# Reading an antibody interface with glutathione S-transferase, one mutation at a time

The target is a glutathione S-transferase from Pseudomonadota, a member of an enzyme family known for attaching glutathione to other molecules. The site in question is mostly helical, with some loop residues, and its many arginines sit alongside a few acidic and hydrophobic side chains.

Target sequence: MITLYGIAASRTFRCLWMLEELSLEYRHEPIDYRDHAALDAPAYRQLNPNGRIPTLVDGELVLWESMAINLYLARRYGVDTGLWPDTVEDEGRAWQWSFWVMSEIEHSLLTVLMHQRLLPEEQRNPERAARHRGILRQPFAVLERALDERDWLAGTRFTVADLNVAAVLSWARPARLSLEDWPALDDWLDRCLDRPARKRAQRK

The binder is an antibody Fv, the variable domains of a heavy chain (HC) and a light chain (LC).

Starting design: VH: QITLKESGPTLVKPTQTLTLTCTVSGFLDNSDDYNWIRQPPGKALEWLGVIIGEEYTNYNAAFMSRLTITKDNSKNQVVLTMNNMDPVDTATYYCARSSYRTTTDAFDYWGQGTLVTVSS VL: DIQMTQSPSSLSASVGDRVTITCKASQDIDNEFAWYQQKPGKAPKLLIYDASKRFTGVPDRFSGSGYGTDFTFTISSLQPEDIATYFCQQSRRNPYTFGQGTKLEIK

A model of the two together, with the target as the first chain:
Amino acid sequence: MITLYGIAASRTFRCLWMLEELSLEYRHEPIDYRDHAALDAPAYRQLNPNGRIPTLVDGELVLWESMAINLYLARRYGVDTGLWPDTVEDEGRAWQWSFWVMSEIEHSLLTVLMHQRLLPEEQRNPERAARHRGILRQPFAVLERALDERDWLAGTRFTVADLNVAAVLSWARPARLSLEDWPALDDWLDRCLDRPARKRAQRK
Amino acid sequence: QITLKESGPTLVKPTQTLTLTCTVSGFLDNSDDYNWIRQPPGKALEWLGVIIGEEYTNYNAAFMSRLTITKDNSKNQVVLTMNNMDPVDTATYYCARSSYRTTTDAFDYWGQGTLVTVSS
Amino acid sequence: DIQMTQSPSSLSASVGDRVTITCKASQDIDNEFAWYQQKPGKAPKLLIYDASKRFTGVPDRFSGSGYGTDFTFTISSLQPEDIATYFCQQSRRNPYTFGQGTKLEIK
């Protein structure tokens, strides 16, 4: 029995997308990241000591960190469907891209999203948004070079490597952050986000 | 090809609350924005507000105190609620999409519109 | 609020004529600007976005230019089906605002 905690309109989306790609049956507990009473409850803190979402329960295993959850799910359930890479070298690339996107892109991209689009206008900091757009140019160029030579990040097909990176990069769309300077990245992101499982995950 | 269709009452009395529903064909994509815009008879279009992603809204300050925009993803619907209607609110109400592909907040697809008349 | 002032408010022209409509923003809006066509009883249709880019399926006779505060819309050779009201729109600042429209008629 697999249970995933967290509302779809959050980082939990990344894990909902993985579960839908795997066609797994799971229980979805849509705890809102703003519901401090639910997140601070002792029963929840026993599952996730950070008091955050997502949290995965799979039998006796409890995991948090969206990238770790997805790598676990792909390795355990996704080998036969091709969501886990075929070679140990491409497994290494899946780990590489998953850690890299969290350290190099996620914070800056969220900052751009918040300060360009989501925060009330009086709370926005345009200079901070501009700084983080600038910071993002180098990691976007890294992705562009990788995708200029290949269709997918780890091997010859869509895998957990692509899912993990695209789930973070998806914030570029509501942020209205143009990817015109990086056409291979832009095309790859569209190919990832057009998948039916991504759309199902977003409707949860 | 996306289509949008507005539905709701065509006649409302002053002080009543208007609820309009925009039904989007296919998929209500969180990477696109959904807007409500109105056009009073013979006048310019007025932007009312937008829902961004799943839950974030920005409203025109002139309407903010009486306006709510929400989504229902299970029905592919975007819902406008506007309290305390007045005869000056008589207009054709449109829902419209803006897409990440237009690189600005241009409105690439519009519903057919629904005329709402506010009179006693 | 940013005011969008179109000129002229109405225009009569013959089939084949070059038609020019202008729109002036009360503040600098860079290129966050669009043009729409609206026929009677119908919703607006997007023609030009980012001041100068034609939307998918829009005929080549429609074009736009401008940056900052002054924007121009051109129909290079007017066709009978181009009878409509044309609106400009800015998206730089909340609230997004529209011009009052230019009504185009055939002589």
């Amino acid at each position: 029995m697999i249970t995933l905690y967290g509302i779809a309109a959050s980082r939990t989306f990344r894990c909902l997308w993985m579960l839908e790609e795997l066609s797994l049956e799971y229980r979805h507990e849509p705890i809102d990241y703003r519901d401090h009473a639910a997140l601070d409850a002792p029963a929840y803190r026993q599952l996730n000591p950070n008091g955050r979402i997502p949290t995965l329960v799979d039998g006796e295993l409890v995991l948090w960190e969206s990238m770790a959850i997805n790598l676990y799910l792909a390795r355990r359930y996704g080998v036969d469907t091709g969501l886990w890479p075929d070679t140990v070298e491409d497994e290494g690339r899946a780990w590489q891209w998953s850690f890299w996107v969290m350290s190099e892109i996620e914070h800056s991209l969220l900052t751009v999203l918040m300060h360009q689009r989501l925060l009330p206008e009086e709370q926005r900091n345009p200079e901070r948004a501009a700084r983080h757009r600038g910071i993002l140019r180098q990691p976007f160029a890294v992705l562009e070079r990788a995708l200029d030579e290949r269709d997918w990040l780890a091997g010859t097909r869509f895998t957990v490597a692509d899912l993990n990176v695209a789930a973070v990069l998806s914030w570029a769309r509501p942020a209205r952050l143009s990817l015109e300077d990086w056409p291979a990245l832009d095309d790859w992101l569209d190919r990832c986000l057009d998948r039916p499982a991504r759309k199902r995950a977003q409707r949860k | 090809q996306i289509t949008l269709k507005e539905s709701g009452p065509t006649l409302v009395k002053p002080t009543q609350t208007l609820t309009l529903t925009c039904t989007v064909s296919g998929f209500l994509d969180n990477s696109d924005d959904y807007n409500w815009i109105r056009q009073p008879p013979g006048k310019a279009l007025e932007w009312l507000g937008v829902i961004i992603g799943e839950e974030y809204t920005n409203y025109n300050a002139a309407f903010m105190s009486r306006l709510t925009i929400t989504k229902d993803n299970s029905k592919n619907q975007v819902v406008l609620t506007m309290n305390n209607m007045d005869p000056v609110d008589t207009a054709t109400y449109y829902c419209a999409r803006s897409s990440y592909r237009t690189t600005t907040d241009a409105f690439d697809y519009w519903g057919q519109g629904t005329l709402v008349t506010v009179s006693s | 609020d940013i005011q969008m002032t179109q000129s002229p408010s109405s225009l009569s022209a013959s089939v084949g004529d070059r038609v020019t409509i202008t729109c002036k923003a009360s503040q600098d809006i860079d290129n966050e600007f669009a043009w729409y066509q609206q026929k009677p009883g119908k919703a607006p249709k997007l023609l030009i976005y980012d001041a100068s880019k034609r939307f998918t399926g829009v005929p080549d006779r429609f074009s736009g230019s401008g940056y900052g505060t002054d924007f121009t819309f051109t129909i290079s050779s007017l066709q009978p089906e181009d009878i409509a009201t044309y609106f400009c729109q800015q998206s730089r600042r909340n609230p997004y605002t529209f011009g009052q429209g230019t009504k185009l008629e055939i002589k």

Numbering runs sequentially along each chain, without an antibody numbering scheme. Binder residues carry HC or LC, and all others belong to the target. Every verdict on binding here comes from a prediction, with structures and outcomes alike computed rather than measured. Each mutant is built on and compared with the current lead, which is initially the starting design.

## 1. What does HC aspartate 105 to tyrosine do?

HC Asp105, in CDR-H3, forms a salt bridge with target Arg117. With tyrosine there, predicted affinity falls sharply, and the mutation is dropped. No reliable pose emerges, but a likely cause is that a bulky neutral ring cannot balance the arginine's charge.

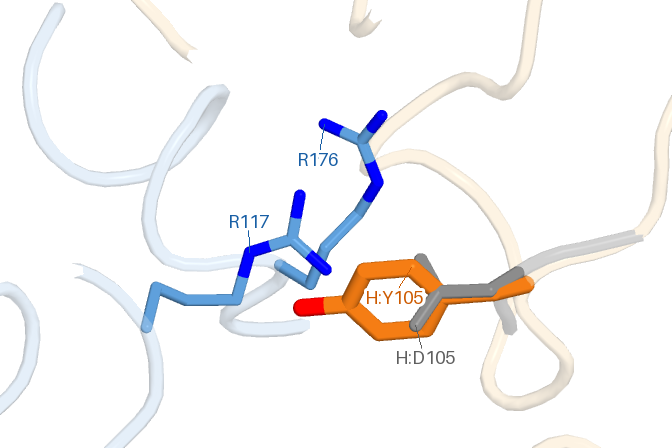
HC aspartate 105 to tyrosine is laid onto the earlier design's pose, with the old side chain gray, the new one orange, and target Arg117 and Arg176 blue. The close-ups each come from a single predicted structure, whose polar contacts are dashed; a bond that most other predictions lack is treated as absent in the text.

## 2. How does HC phenylalanine 27 to tyrosine fare?

In CDR-H1, HC Phe27 rests against target Lys199 and Arg203. Adding a hydroxyl is computed to be strongly unfavorable, so phenylalanine stays. The complex is too uncertain to inspect, though the ring's tip may have little room for a polar group.

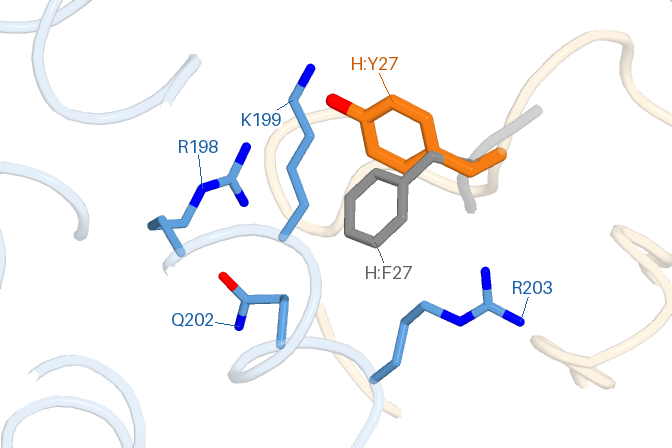
HC phenylalanine 27 to tyrosine is shown with target Arg198, Lys199, Gln202 and Arg203.

## 3. What follows from HC tyrosine 100 to lysine?

HC Tyr100 of CDR-H3 lies against target Arg173 and hydrogen-bonds to Asp190. The modelled interaction gets much weaker, and the current lead stands. The mutant cannot be placed with confidence. Lysine could in principle pair with Asp190, but losing the ring beside Arg173 probably costs more.

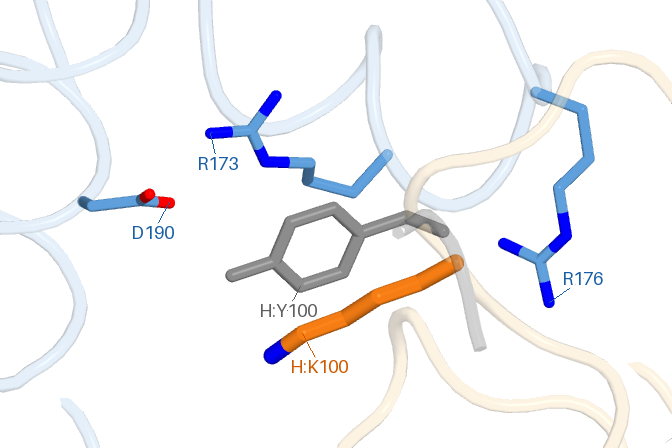
HC tyrosine 100 to lysine appears beside target Arg173, Arg176 and Asp190.

## 4. Does HC glutamate 55 to aspartate matter?

HC Glu55, in CDR-H2, makes a salt bridge with target Arg34 while sitting near the like-charged Asp32. Shortening it is expected to hurt badly, so glutamate is retained. With no dependable structure, the best guess is reach: aspartate holds the same charge one carbon closer to the backbone.

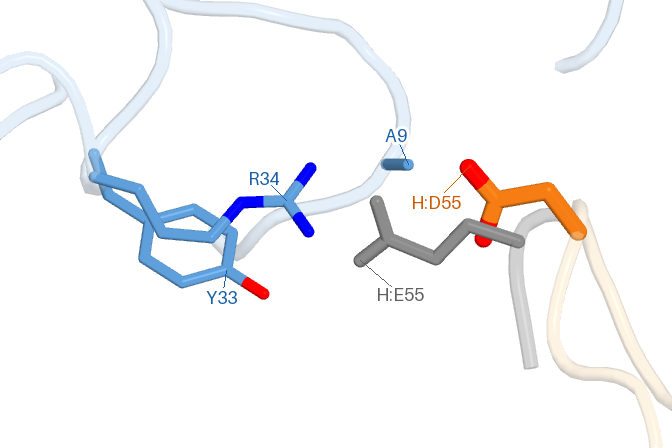
HC glutamate 55 to aspartate is drawn with target Ala9, Tyr33 and Arg34.

## 5. What about HC tyrosine 56 to tryptophan?

Next door, HC Tyr56 hydrogen-bonds to target Tyr33 and leans on Leu118. Predicted affinity is about unchanged, and the current lead keeps its tyrosine.

Tryptophan gives up the hydrogen bond and covers Met114 as well as Leu118. Elsewhere, HC Gly26 gains a backbone hydrogen bond to Arg203, and HC Arg101 pairs with Asp186 while approaching the like-charged Arg173. The gains and losses may simply cancel.

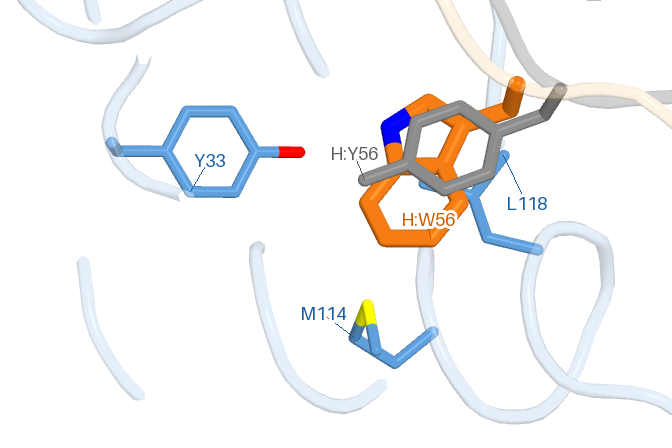
HC tyrosine 56 to tryptophan is shown with target Tyr33, Met114 and Leu118.

## 6. What does HC threonine 102 to isoleucine do?

HC Thr102, in CDR-H3, has no consistent contact with the target. The mutation is computed to be favorable, and this mutant becomes the current lead.

Isoleucine only grazes Arg176. Nearby, HC Tyr100 switches its hydrogen bond from Asp190 to Arg173, and HC Arg101 gains a salt bridge with Asp186 while moving close to Arg173. The isoleucine's own contact explains little, so the benefit may come from how the loop settles.

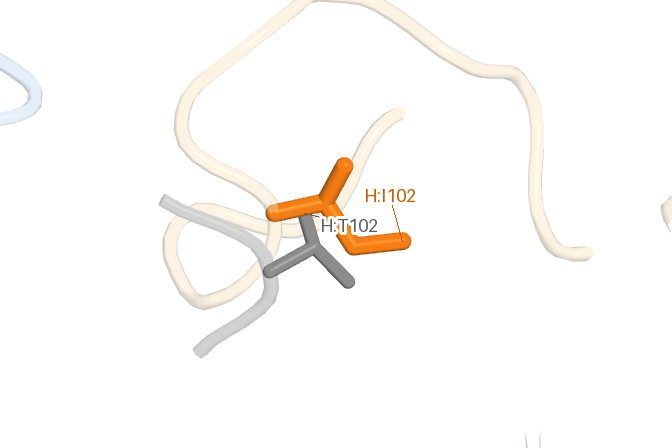
HC threonine 102 to isoleucine is shown with no target residue close enough to draw.

## 7. How does HC isoleucine 52 to arginine fare?

HC Ile52 of CDR-H2 sits against target Arg117 and Leu118. Predicted affinity rises, so HC Arg52 joins HC Ile102 in the current lead.

The arginine still touches Leu118 but brings positive charge near Arg117 and Arg124, normally a penalty. Meanwhile, HC Glu55 is no longer close to Asp32, and the hydrogen bond of HC Tyr100 returns from Arg173 to Asp190. Those shifts may contribute, but the contacts do not clearly explain the result.

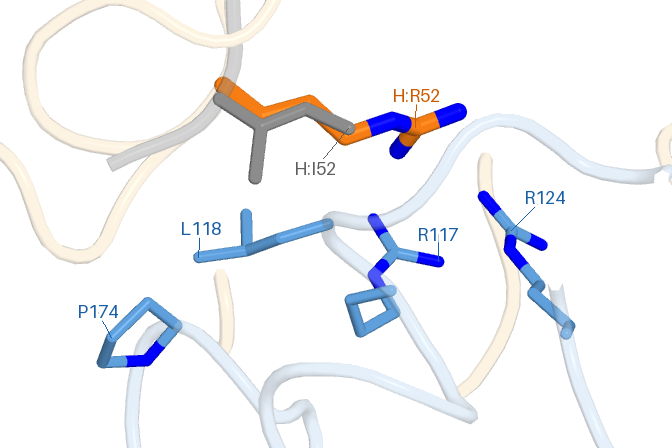
HC isoleucine 52 to arginine appears among target Arg117, Leu118, Arg124 and Pro174.

## 8. What comes of HC leucine 28 to phenylalanine?

HC Leu28, in CDR-H1, makes only glancing contact with target Gln202. Phenylalanine is expected to reduce affinity greatly and is not kept. The pose is unresolved, and such a faint contact cannot account for the loss. Perhaps leucine supports the shape of its own loop.

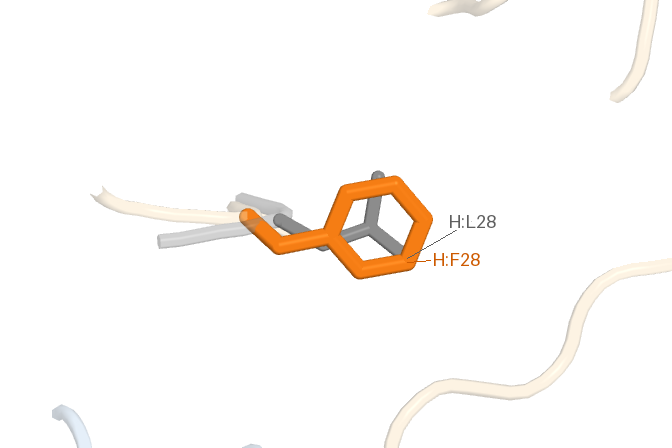
HC leucine 28 to phenylalanine is shown with no target residue near enough to include.

## 9. Does HC serine 99 to glutamine matter?

In CDR-H3, HC Ser99 just brushes target Arg176. The modelled interaction gets far weaker with glutamine, so serine remains. There is no trustworthy pose to show why, although a longer side chain could crowd the loop.

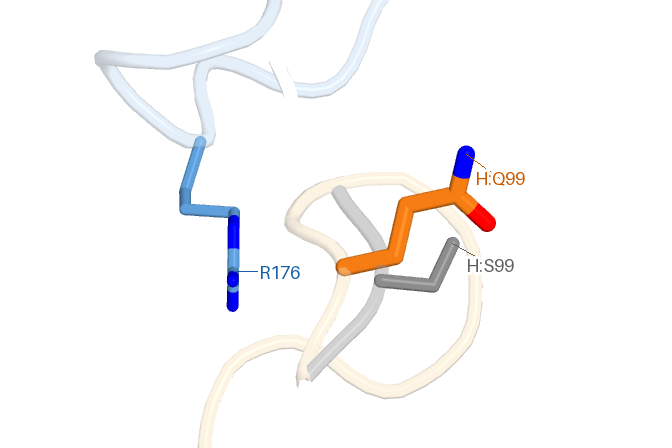
HC serine 99 to glutamine is laid onto the earlier design's pose beside target Arg176.

## 10. What follows from HC serine 98 to arginine?

HC Ser98, also in CDR-H3, hydrogen-bonds to target Arg176 through both backbone and side chain. Arginine is computed to be highly unfavorable and is set aside. No clear binding arrangement is found. Plausibly the large side chain does not fit where the small hydroxyl did, and its charge may also repel Arg176.

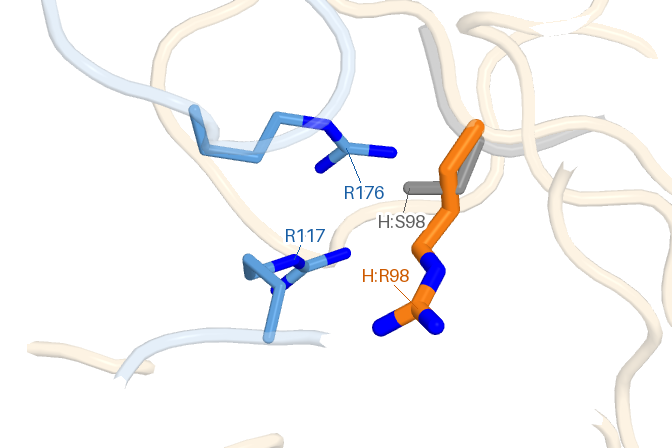
HC serine 98 to arginine is overlaid on the earlier design's pose with target Arg117 and Arg176.

## 11. What about HC tyrosine 100 to isoleucine?

In the current lead, HC Tyr100 rests on target Arg173 and hydrogen-bonds to Asp190. Predicted affinity falls steeply, and tyrosine stays. This mutant also lacks a reliable pose. Since neither charged lysine nor hydrophobic isoleucine substitutes, the position probably depends on the flat ring, its hydroxyl, or both.

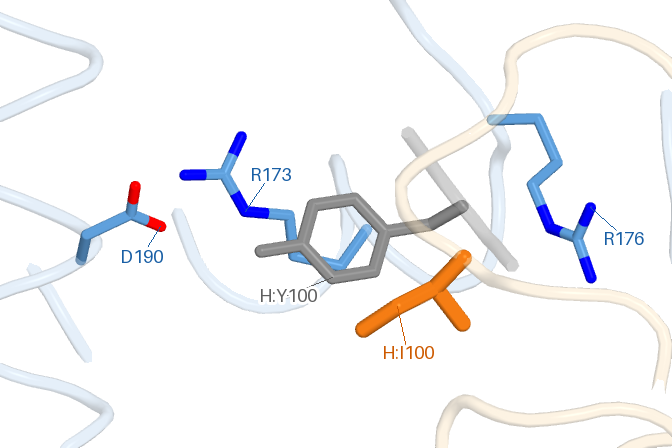
HC tyrosine 100 to isoleucine is drawn with target Arg173, Arg176 and Asp190.

## 12. What comes of HC glutamate 54 to alanine?

HC Glu54, in CDR-H2, lies against target Ala9. Trimming it is expected to help, and HC Ala54 is carried forward with HC Arg52 and HC Ile102.

Alanine hardly reaches Ala9, while HC Ser99 gains a backbone hydrogen bond to Arg176. The glutamate had no salt bridge with the target, so removing it may spare the cost of partly burying an unpaired charge.

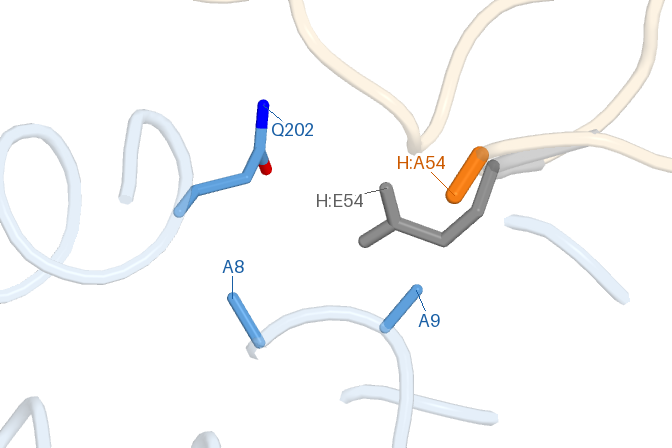
HC glutamate 54 to alanine is shown with target Ala8, Ala9 and Gln202.

## 13. What does HC aspartate 29 to leucine do?

HC Asp29 of CDR-H1 forms a salt bridge with target Arg198. Leucine is expected to reduce affinity severely, leaving the current lead as it is. Its placement is uncertain, but the likely problem is that a hydrocarbon offers Arg198 no countercharge.

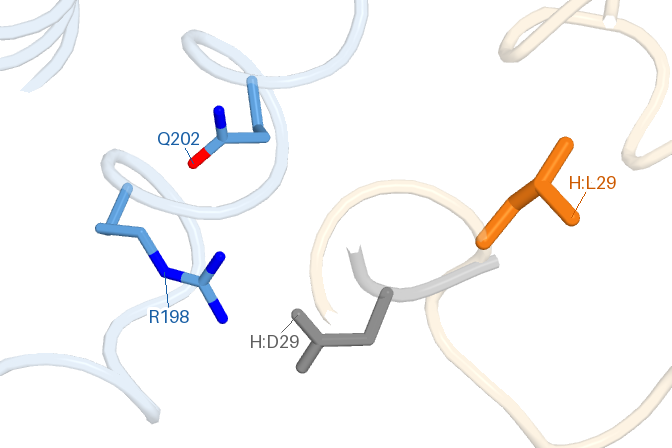
HC aspartate 29 to leucine appears beside target Arg198 and Gln202.

## 14. How does HC phenylalanine 27 to glutamine fare?

HC Phe27 now contacts target Gln202 along with Lys199 and Arg203. The modelled interaction gets much weaker, so the mutation is discarded. No convincing pose results. Together with the tyrosine mutant, this suggests a preference for a plain nonpolar ring against the carbon stems of those side chains.

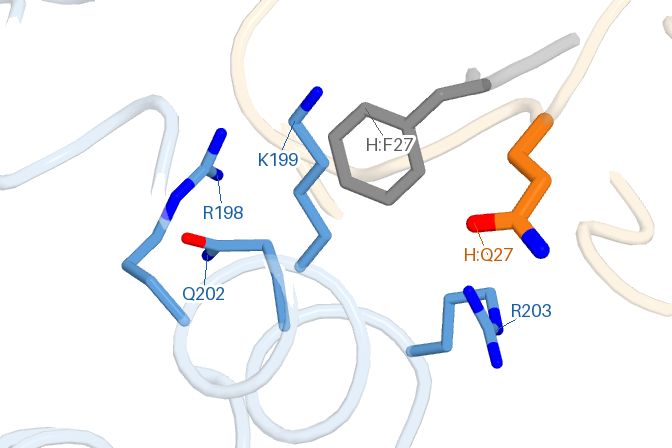
HC phenylalanine 27 to glutamine is drawn with target Arg198, Lys199, Gln202 and Arg203.

## 15. What follows from HC serine 31 to aspartate?

HC Ser31, in CDR-H1, nestles against target Arg173. Aspartate is computed to be very unfavorable, and serine is kept.

The new side chain still touches Arg173 and even forms salt bridges with it and Arg198. HC Tyr100 gains a hydrogen bond to Arg173, while HC Leu28 loses its backbone hydrogen bond to Gln202. These contacts do not explain so large a drop, though stripping water from the charge or shifting the loop might.

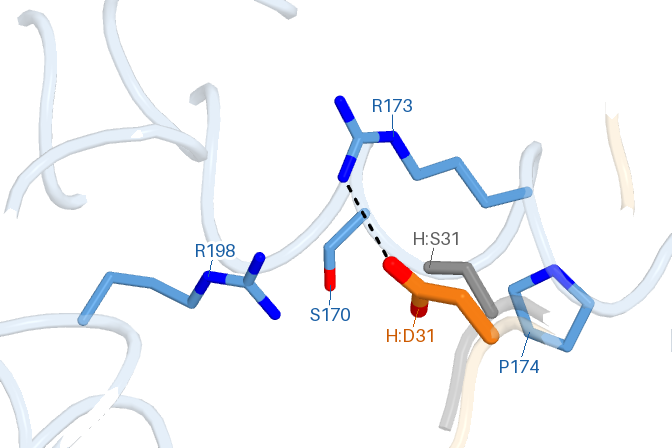
HC serine 31 to aspartate is shown among target Ser170, Arg173, Pro174 and Arg198.

## 16. What about HC arginine 101 to tyrosine?

HC Arg101 of CDR-H3 makes salt bridges with target Asp186 and Asp190, despite lying near Arg173. With tyrosine, predicted affinity falls a long way, and the current lead holds. The mutant's geometry is unclear, but losing the acidic partners probably outweighs any relief from repulsion.

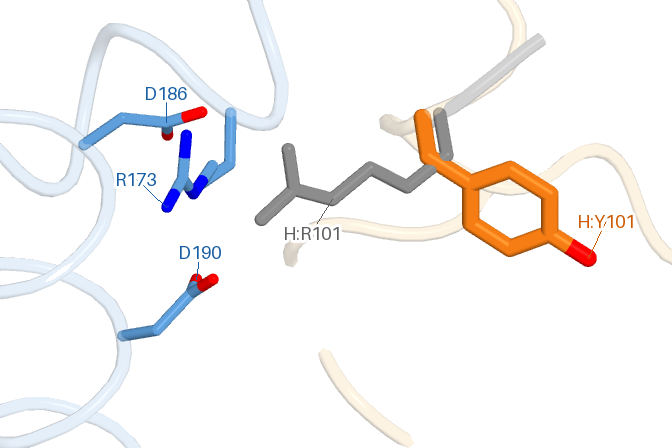
HC arginine 101 to tyrosine appears with target Arg173, Asp186 and Asp190.

## 17. What does HC serine 98 to tryptophan do?

HC Ser98 still holds target Arg176 through backbone and side-chain hydrogen bonds. Tryptophan is expected to hurt greatly and is not adopted. Again there is no dependable pose. Because neutral tryptophan and charged arginine both fare poorly, bulk or the lost hydroxyl is a likelier cause than charge alone.

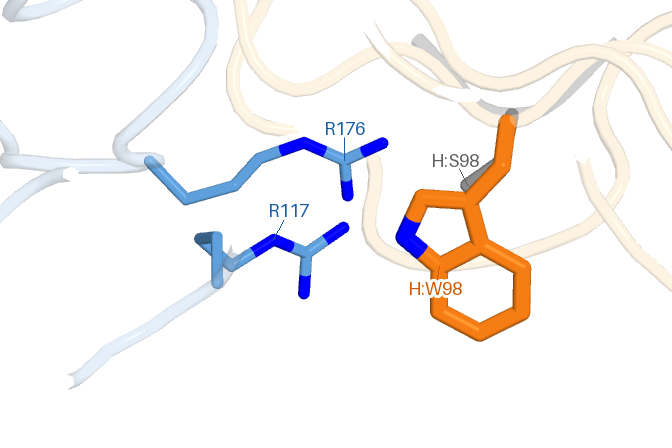
HC serine 98 to tryptophan is laid onto the earlier design's pose with target Arg117 and Arg176.

## The best-ranked design

The best of the series is mutant 12, which combines HC isoleucine 52 to arginine, HC glutamate 54 to alanine and HC threonine 102 to isoleucine. Its modelled interaction is far stronger than that of the starting design, and its interface is predicted with confidence.

Final design: VH: QITLKESGPTLVKPTQTLTLTCTVSGFLDNSDDYNWIRQPPGKALEWLGVIRGAEYTNYNAAFMSRLTITKDNSKNQVVLTMNNMDPVDTATYYCARSSYRITTDAFDYWGQGTLVTVSS VL: DIQMTQSPSSLSASVGDRVTITCKASQDIDNEFAWYQQKPGKAPKLLIYDASKRFTGVPDRFSGSGYGTDFTFTISSLQPEDIATYFCQQSRRNPYTFGQGTKLEIK

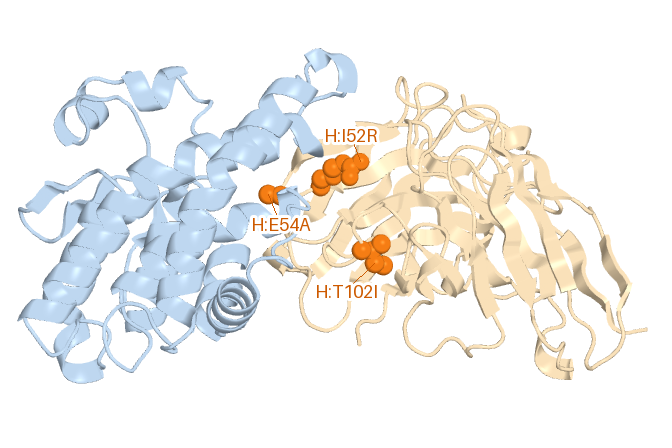
The whole final complex is shown with the target pale blue, the binder pale orange, and the side chains that differ from the start as orange spheres.

## What this target wants from a binder

The predictions favor an HC-led interface that meets the target's arginines with well-placed acids. HC Asp29 pairs with Arg198, the long HC Glu55 with Arg34, and HC Asp105 with Arg117 and Arg176, as does the untested HC Asp33. In the other direction, HC Arg101 supplies a positive charge for Asp186 and Asp190.

They also favor particular rings: phenylalanine at HC 27 against Lys199, Gln202 and Arg203, and tyrosine at HC 100 against Arg173 and Asp190. At HC 56, beside Met114 and Leu118, tyrosine and tryptophan come out about equal. Near Arg176, the preference is for small serines at HC 98 and HC 99 and isoleucine at HC 102. Alanine suits HC 54, and arginine suits HC 52 for reasons that remain unclear.

The changes to avoid, according to the predictions, are removing or shortening paired charges, replacing the rings at HC 27 and HC 100, and adding bulk at HC 28, HC 98 or HC 99. Extra acid is not automatically welcome on this arginine-rich surface either, since aspartate at HC 31 forms salt bridges and is still expected to reduce affinity sharply.